Q: How does a binder grip a site where small and polar side chains on strands lie beside a loop rich in flexible, positively charged arginines? The target is a DUF306 domain-containing protein from Roseobacteraceae, and the binder is a nanobody.

Target: MRGLILAGLLSALVPGAWAGMTLHPENARWVLQSMGGASVDFDASLDLTTPGTVNGKAPCNSFGGKVEGAWPDLSFGPLRMTRRACPELAQEHAFVMALQQVTQAELRDDQLVLRDAAGGELVFSPAP

Starting nanobody: QVQLQESGGGLVQAGGSLTLSCAVSGLTVSTYDMGWFRQAPGKEREFVAAISSSDGSTYYTDSVKGRFTISRDNAKNTVFLQMNSLKPEDTAVYYCAAQSPTSYGGELYEPFVDYWGQGTQVTVSS

Modelled complex:
Amino acid sequence: MRGLILAGLLSALVPGAWAGMTLHPENARWVLQSMGGASVDFDASLDLTTPGTVNGKAPCNSFGGKVEGAWPDLSFGPLRMTRRACPELAQEHAFVMALQQVTQAELRDDQLVLRDAAGGELVFSPAP
Amino acid sequence: QVQLQESGGGLVQAGGSLTLSCAVSGLTVSTYDMGWFRQAPGKEREFVAAISSSDGSTYYTDSVKGRFTISRDNAKNTVFLQMNSLKPEDTAVYYCAAQSPTSYGGELYEPFVDYWGQGTQVTVSS
Repeated sequence: MRGLILAGLLSALVPGAWAGMTLHPENARWVLQSMGGASVDFDASLDLTTPGTVNGKAPCNSFGGKVEGAWPDLSFGPLRMTRRACPELAQEHAFVMALQQVTQAELRDDQLVLRDAAGGELVFSPAP
Repeated sequence: QVQLQESGGGLVQAGGSLTLSCAVSGLTVSTYDMGWFRQAPGKEREFVAAISSSDGSTYYTDSVKGRFTISRDNAKNTVFLQMNSLKPEDTAVYYCAAQSPTSYGGELYEPFVDYWGQGTQVTVSS
């Protein structure tokens, strides 16, 4: 019955097919919107377009590392970085420290949410 | 405005030599990790050689070790790639690259490159 197949696909709002596609944001770039519930006033981005690898731009520096674990229980390994100074270096440090605490990821209304064990969040929108 | 301008490419017989130059304006070569990438037709761009801003240490991809030498002339603000014992598989467009320094050194990492040159073609005939 076509209805059963369609119902199964529609009920995939919960099953792993939806989770697999939406919870594996490979081939996507993300722009930071908020940190710890507060909107940020600096530029930062996350590049997950290479499977198993994270790259990105913090306000002053580029960074890169490995993606460890599997969705939704993922983290980033040690981050290598360039070492330029700029006026936003304190905000960069806070962002990079928050990234290194991440233990979980979720897609929420087309935003990527990275969360630490204490419930602190980094919220990203899709890059243009 | 930063510009990296490569020169010295061309056609050369296998076993021959070429020297590539990268003349730089808008930044000081000794304050960046400078290097070369190459891209063969239909392939991804790959790291070739780098010279560290910190101590002048050099790094090479395995396929060019012992044949290629990177150097810089700070007075001329220029980076060089001496290519000896050239092989047909060295045929590629060669790009000069400038990367902000890192604390760990080593190869350049393409996502960290701040400035690229336009590229110069090297063709090695057999």

A: The nanobody uses its CDR3 loop, reaching target strand residues Asn55, Lys57 and Ser62 to Gly64, and the target loop from Arg80 to Arg84. Numbering is sequential along each chain, not by an antibody scheme. All structures and binding effects here are computed predictions, not experimental findings.

Q: Binder Tyr109 hydrogen-bonds to target Asn55 and Arg80, while binder Phe112 covers target Ser62 to Gly64 and Arg80 to Thr82. How does p.Tyr109Phe + p.Phe112Gly alter the interaction?

A: The predicted interaction is greatly diminished, and the mutant has no reliable placement on the target. Losing the hydroxyl at 109, the ring at 112, or both could be responsible.

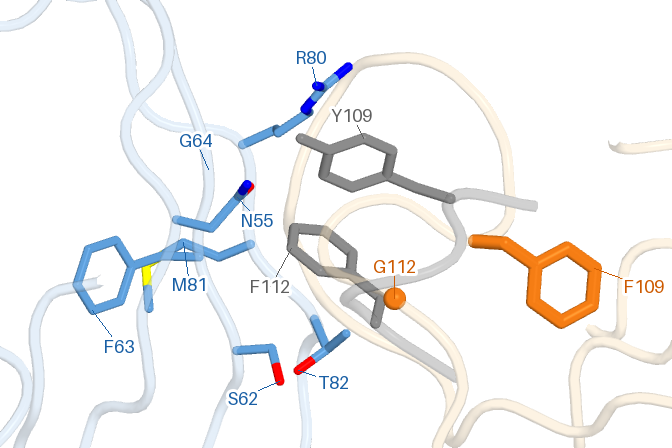
Here p.Tyr109Phe + p.Phe112Gly is laid onto the earlier pose, with old side chains gray, new ones orange and target residues, including Asn55, Phe63 and Arg80, blue. Each close-up shows one of several predicted models, with close polar atoms joined by dashes; the text follows the consensus of the predictions, so the two can differ.

Q: Binder Ser103 rests against target Arg83, and binder Tyr104 against target Arg80. Is p.Ser103Gly + p.Tyr104Glu + p.Phe112Trp, which also enlarges the ring spanning strand and loop, bad news?

A: Yes, very bad news for predicted binding. No dependable pose emerges. Tryptophan may be too bulky, or glycine may loosen CDR3, but the three effects cannot be separated.

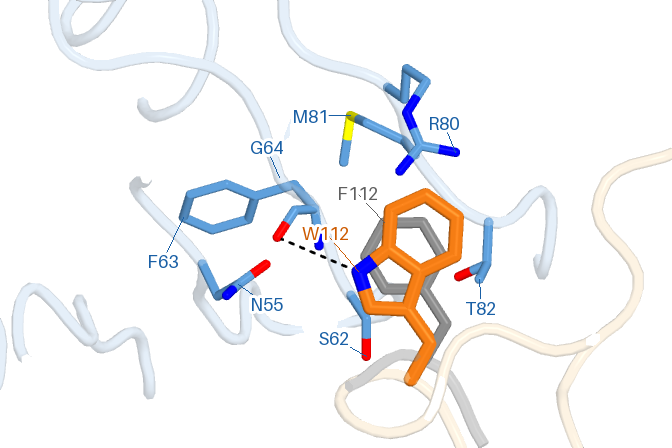
The p.Phe112Trp mutation is shown near target Ser62, Phe63 and Thr82.

Q: Both tyrosines replaced in p.Tyr104Thr + p.Tyr109Ser lean on target Arg80. Which binds more tightly, this mutant or the working design?

A: The working design, still the starting sequence, by a wide predicted margin. The mutant's position is uncertain; its short side chains plausibly cannot cover arginine as rings do.

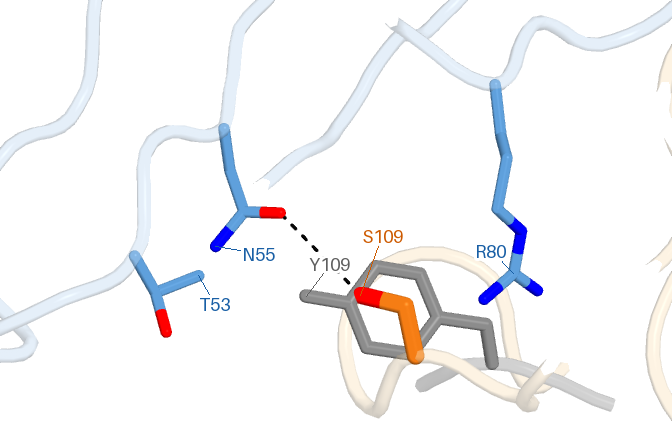
The p.Tyr109Ser mutation appears with target Thr53, Asn55 and Arg80.

Q: Take p.Ser103Tyr + p.Tyr104Glu + p.Gly105Pro. The serine touches target Arg83, the tyrosine target Arg80, and the glycine nothing consistently. Claim: this mutant binds better. Agree or disagree?

A: Agree, it is predicted to bind better, and becomes the working design. Binder Tyr103 lies against target Arg83, while binder Glu104 and Pro105 make no lasting contact. The ring may offer arginine more surface, and proline may stiffen CDR3, but the gain belongs to the set.

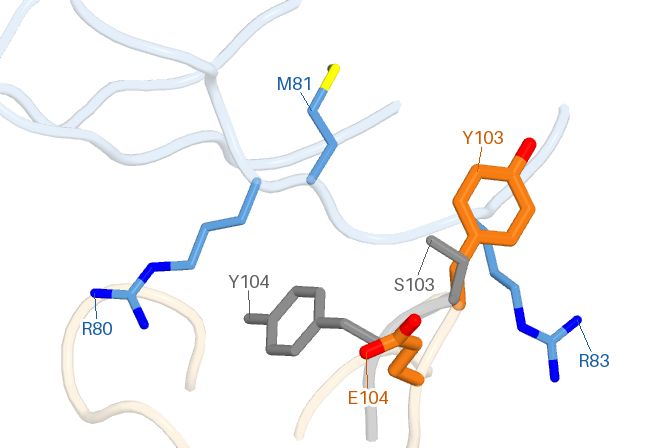
The p.Ser103Tyr + p.Tyr104Glu mutations are drawn with target Arg80, Met81 and Arg83.

Q: Binder Thr102 touches target Thr82 and makes a backbone hydrogen bond with target Arg83; binder Tyr109 still holds target Asn55 and Arg80. Does p.Thr102Lys + p.Tyr109Trp raise, lower or preserve binding?

A: It lowers predicted binding sharply, leaving no trustworthy pose. The target's arginines may repel lysine, and tryptophan may not fit where tyrosine does.

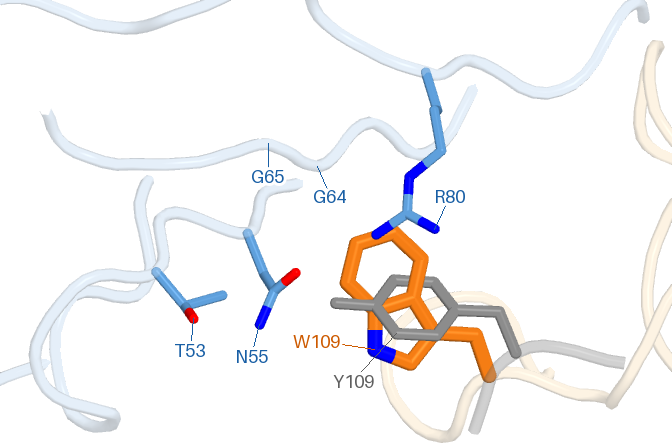
The p.Tyr109Trp mutation is shown beside target Asn55, Gly64 and Arg80.

Q: Binder Ser54, in CDR2, has no regular partner, whereas binder Phe112 bridges the target's strand and loop. What does p.Ser54Asp + p.Phe112Trp do to the interaction?

A: It greatly weakens the modelled interaction, and the complex is poorly defined. Tryptophan at 112 again accompanies a large loss, suggesting limited room, though the aspartate could contribute.

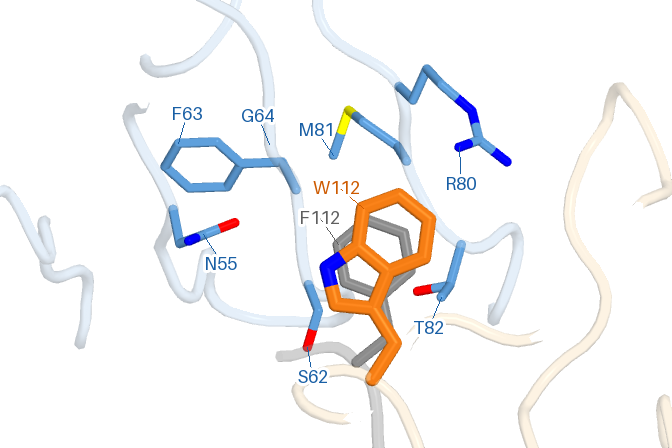
The p.Phe112Trp mutation appears among target Phe63, Gly64 and Met81.

Q: Binder Thr31, in CDR1, only grazes target Arg84. Is p.Thr31Ile + p.Tyr109Gly + p.Phe112Leu, which also replaces two rings touching target Arg80, bad news?

A: Yes, expected binding is far poorer, with no convincing arrangement. Removing both aromatics seems a likelier cause than changing the marginal threonine.

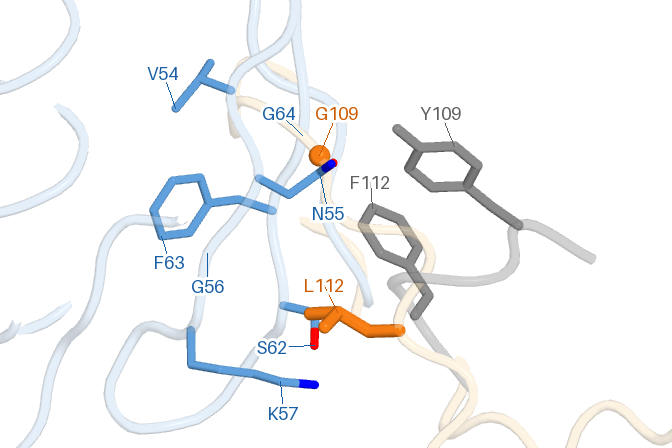
Here p.Tyr109Gly + p.Phe112Leu is overlaid on the earlier pose near target Asn55, Lys57 and Phe63.

Q: Binder Ser100 touches target Thr82 and hydrogen-bonds to target Arg84, and binder Phe112 has its usual broad footprint. Which binds more tightly, p.Ser100Thr + p.Phe112Ile or the working design?

A: The working design is predicted to. Binder Thr100 keeps serine's contacts, but Ile112 loses target Gly64, Arg80 and Met81, and binder Tyr109 loses its hydrogen bond to that arginine. New contacts, including a salt bridge from binder Asp114 to target Arg84, do not compensate. Branched isoleucine probably covers this patch less well than a flat ring.

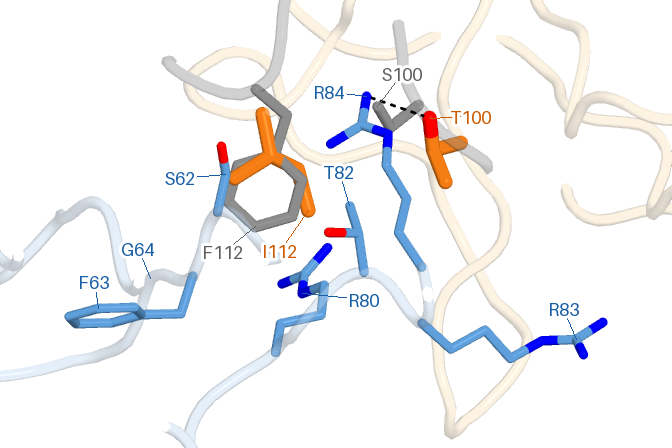
The p.Ser100Thr + p.Phe112Ile mutations are drawn with target Phe63, Thr82 and Arg84.

Q: In the working design, Asp114 just brushes target Lys57, and binder Ser100 meets target Thr82 and Arg84. Does p.Ser100Tyr + p.Asp114Glu raise, lower or preserve binding?

A: It raises predicted binding, and both mutations are kept. Binder Tyr100 lies along target Thr82, Arg83 and Arg84, and binder Glu114 forms a salt bridge with that last arginine. Broader packing and the acid's longer reach apparently outweigh two lost hydrogen bonds, from binder positions 100 and 109 to target Arg84 and Arg80 respectively.

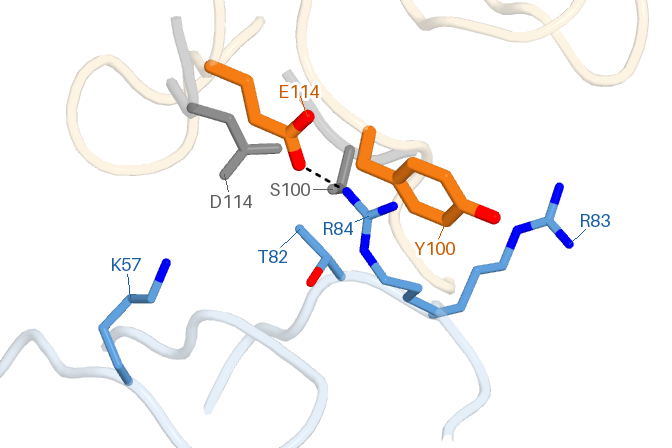
The p.Ser100Tyr + p.Asp114Glu mutations appear with target Lys57, Arg83 and Arg84.

Q: Binder Ser52, in CDR2, makes no persistent contact, while binder Thr102 now sits against target Met81 and Thr82. Claim: p.Ser52Asn + p.Thr102Glu binds better. Agree or disagree?

A: Agree, computed binding improves, and this becomes the working design. Binder Glu102 retains threonine's packing and backbone hydrogen bond, and adds a salt bridge to target Arg80. That pairing is the likely reason, although binder Asn52, still without a partner, could help indirectly.

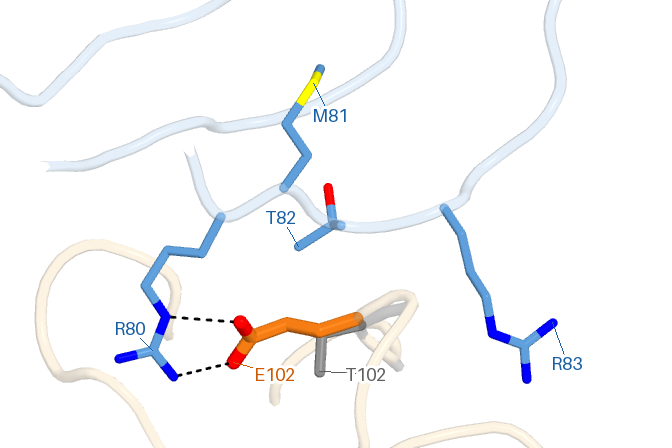
The p.Thr102Glu mutation is shown with target Arg80 to Arg83.

Q: Binder Pro101 pairs backbone to backbone with target Arg83, and binder Tyr109 and Phe112 both touch target Arg80 and the strands. How does p.Pro101Ile + p.Tyr109Trp + p.Phe112Pro alter the interaction?

A: It is severely diminished in the prediction, which yields no credible pose. Removing one proline and adding another may reshape CDR3, besides the disturbance to both aromatic contacts.

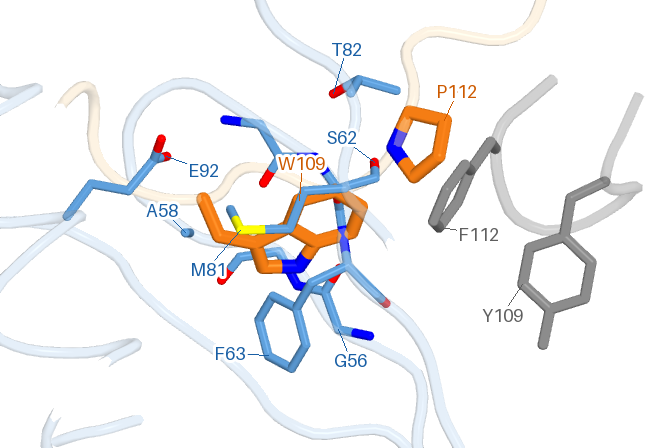
Here p.Tyr109Trp + p.Phe112Pro is superimposed on the earlier pose near target Lys57, Phe63 and Thr82.

Q: Binder Tyr100 spans target Thr82 to Arg84, and binder Glu102 pairs with target Arg80. Is restoring the original residues, p.Tyr100Ser + p.Glu102Thr, bad news?

A: Yes, predicted binding falls. Binder Ser100 regains its hydrogen bond to target Arg84, but both positions lose contact with target Arg83, and the salt bridge to target Arg80 disappears. This supports the ring and acid together, without separating their contributions.

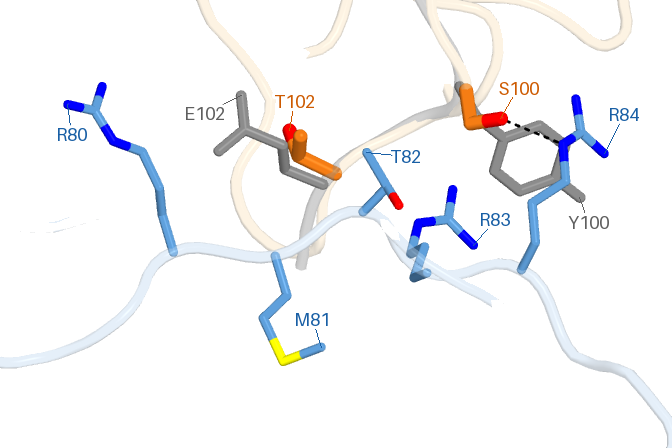
The p.Tyr100Ser + p.Glu102Thr mutations are drawn along target Arg80 to Arg84.

Q: With p.Ser54Thr + p.Phe112Leu, the unengaged CDR2 serine changes along with the ring over target Gly64 and its neighbors. Which binds more tightly, mutant or working design?

A: The working design, according to the prediction. Binder Leu112 keeps most contacts but misses target Gly64, and binder Tyr109 lets go of target Asn55. New hydrogen bonds, including one from binder Thr54 to target Arg83, fall short. Phenylalanine may also help seat the nearby tyrosine.

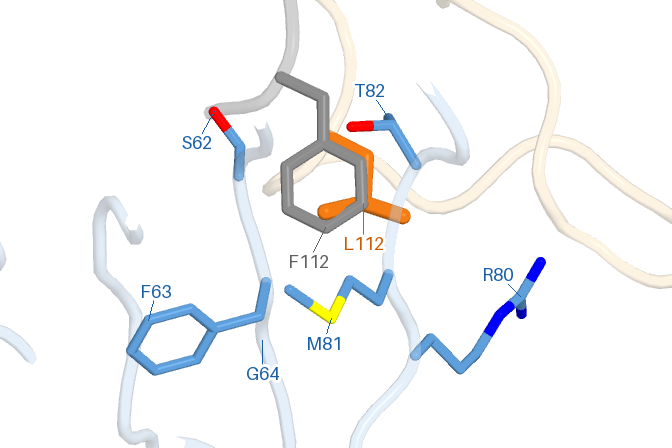
The p.Phe112Leu mutation appears with target Ser62 to Gly64 and Arg80 to Thr82.

Q: Binder Tyr32, in CDR1, hardly reaches target Arg84, and binder Glu102 bridges to target Arg80. Does p.Tyr32Ser + p.Glu102Arg raise, lower or preserve binding?

A: It lowers modelled binding greatly. Binder Ser32 has no stable contact, and Arg102 puts positive charge beside target Arg80. Binder Glu114 also switches from target Arg84 to Lys57. Repulsion replacing attraction probably explains much of the loss, consistent with the earlier lysine mutant.

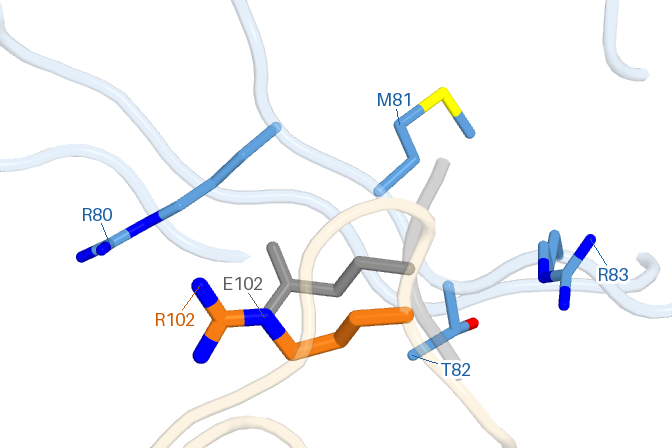
The p.Glu102Arg mutation is shown beside target Arg80 to Arg83.

Q: Binder Tyr100 lines the target loop, while binder Tyr109 hydrogen-bonds to target Asn55 and rests on target Arg80. How does p.Tyr100Phe + p.Tyr109Asn alter the interaction?

A: The predicted interaction is diminished. Binder Phe100 keeps tyrosine's contacts, whereas Asn109 keeps target Arg80 but loses target Asn55. The shorter side chain at 109 is therefore the likelier cause.

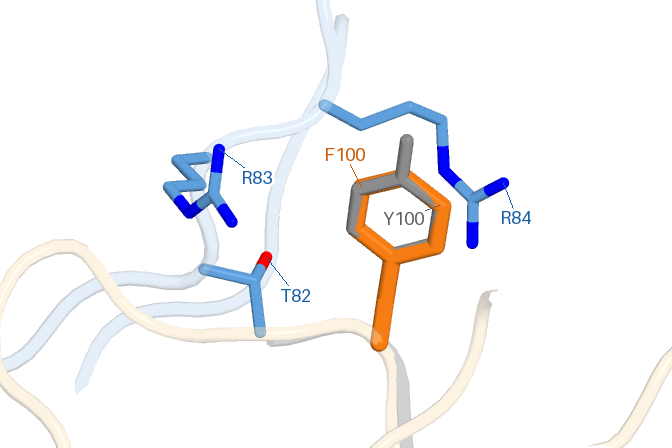
The p.Tyr100Phe mutation appears with target Thr82, Arg83 and Arg84.

Q: Which design is best overall?

A: The one carrying p.Ser52Asn + p.Ser100Tyr + p.Thr102Glu + p.Ser103Tyr + p.Tyr104Glu + p.Gly105Pro + p.Asp114Glu. It is predicted to bind far better than the start, with a confidently modelled interface.

Its sequence: QVQLQESGGGLVQAGGSLTLSCAVSGLTVSTYDMGWFRQAPGKEREFVAAINSSDGSTYYTDSVKGRFTISRDNAKNTVFLQMNSLKPEDTAVYYCAAQYPEYEPGELYEPFVEYWGQGTQVTVSS

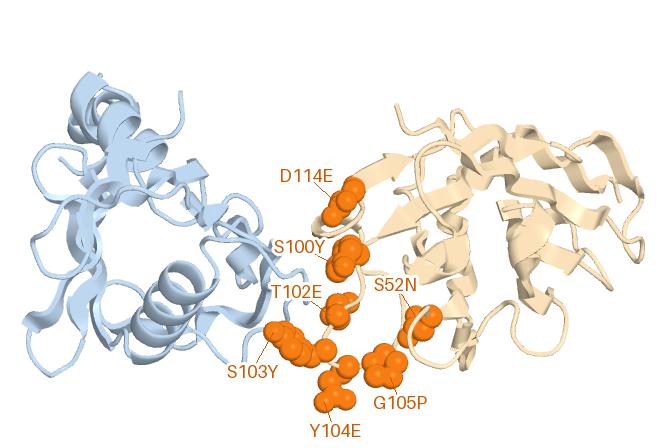
The whole final complex shows the target pale blue, the binder pale orange and side chains differing from the start as orange spheres.

Q: What does this target want from a binder?

A: The predictions favor a CDR3 that meets arginines with both rings and acids. Binder Tyr100 and Tyr103 supply flat surfaces against target Arg83, whose backbone pairs with binder Pro101. Binder Glu102 and Glu114 complement target Arg80 and Arg84 respectively. Toward the strands, the predictions favor keeping binder Tyr109 against target Asn55, and binder Phe112 across strand and loop. Every mutant altering either fares worse, though always with other mutations present. They argue against shrinking or enlarging those two rings, and against positive charge at binder position 102.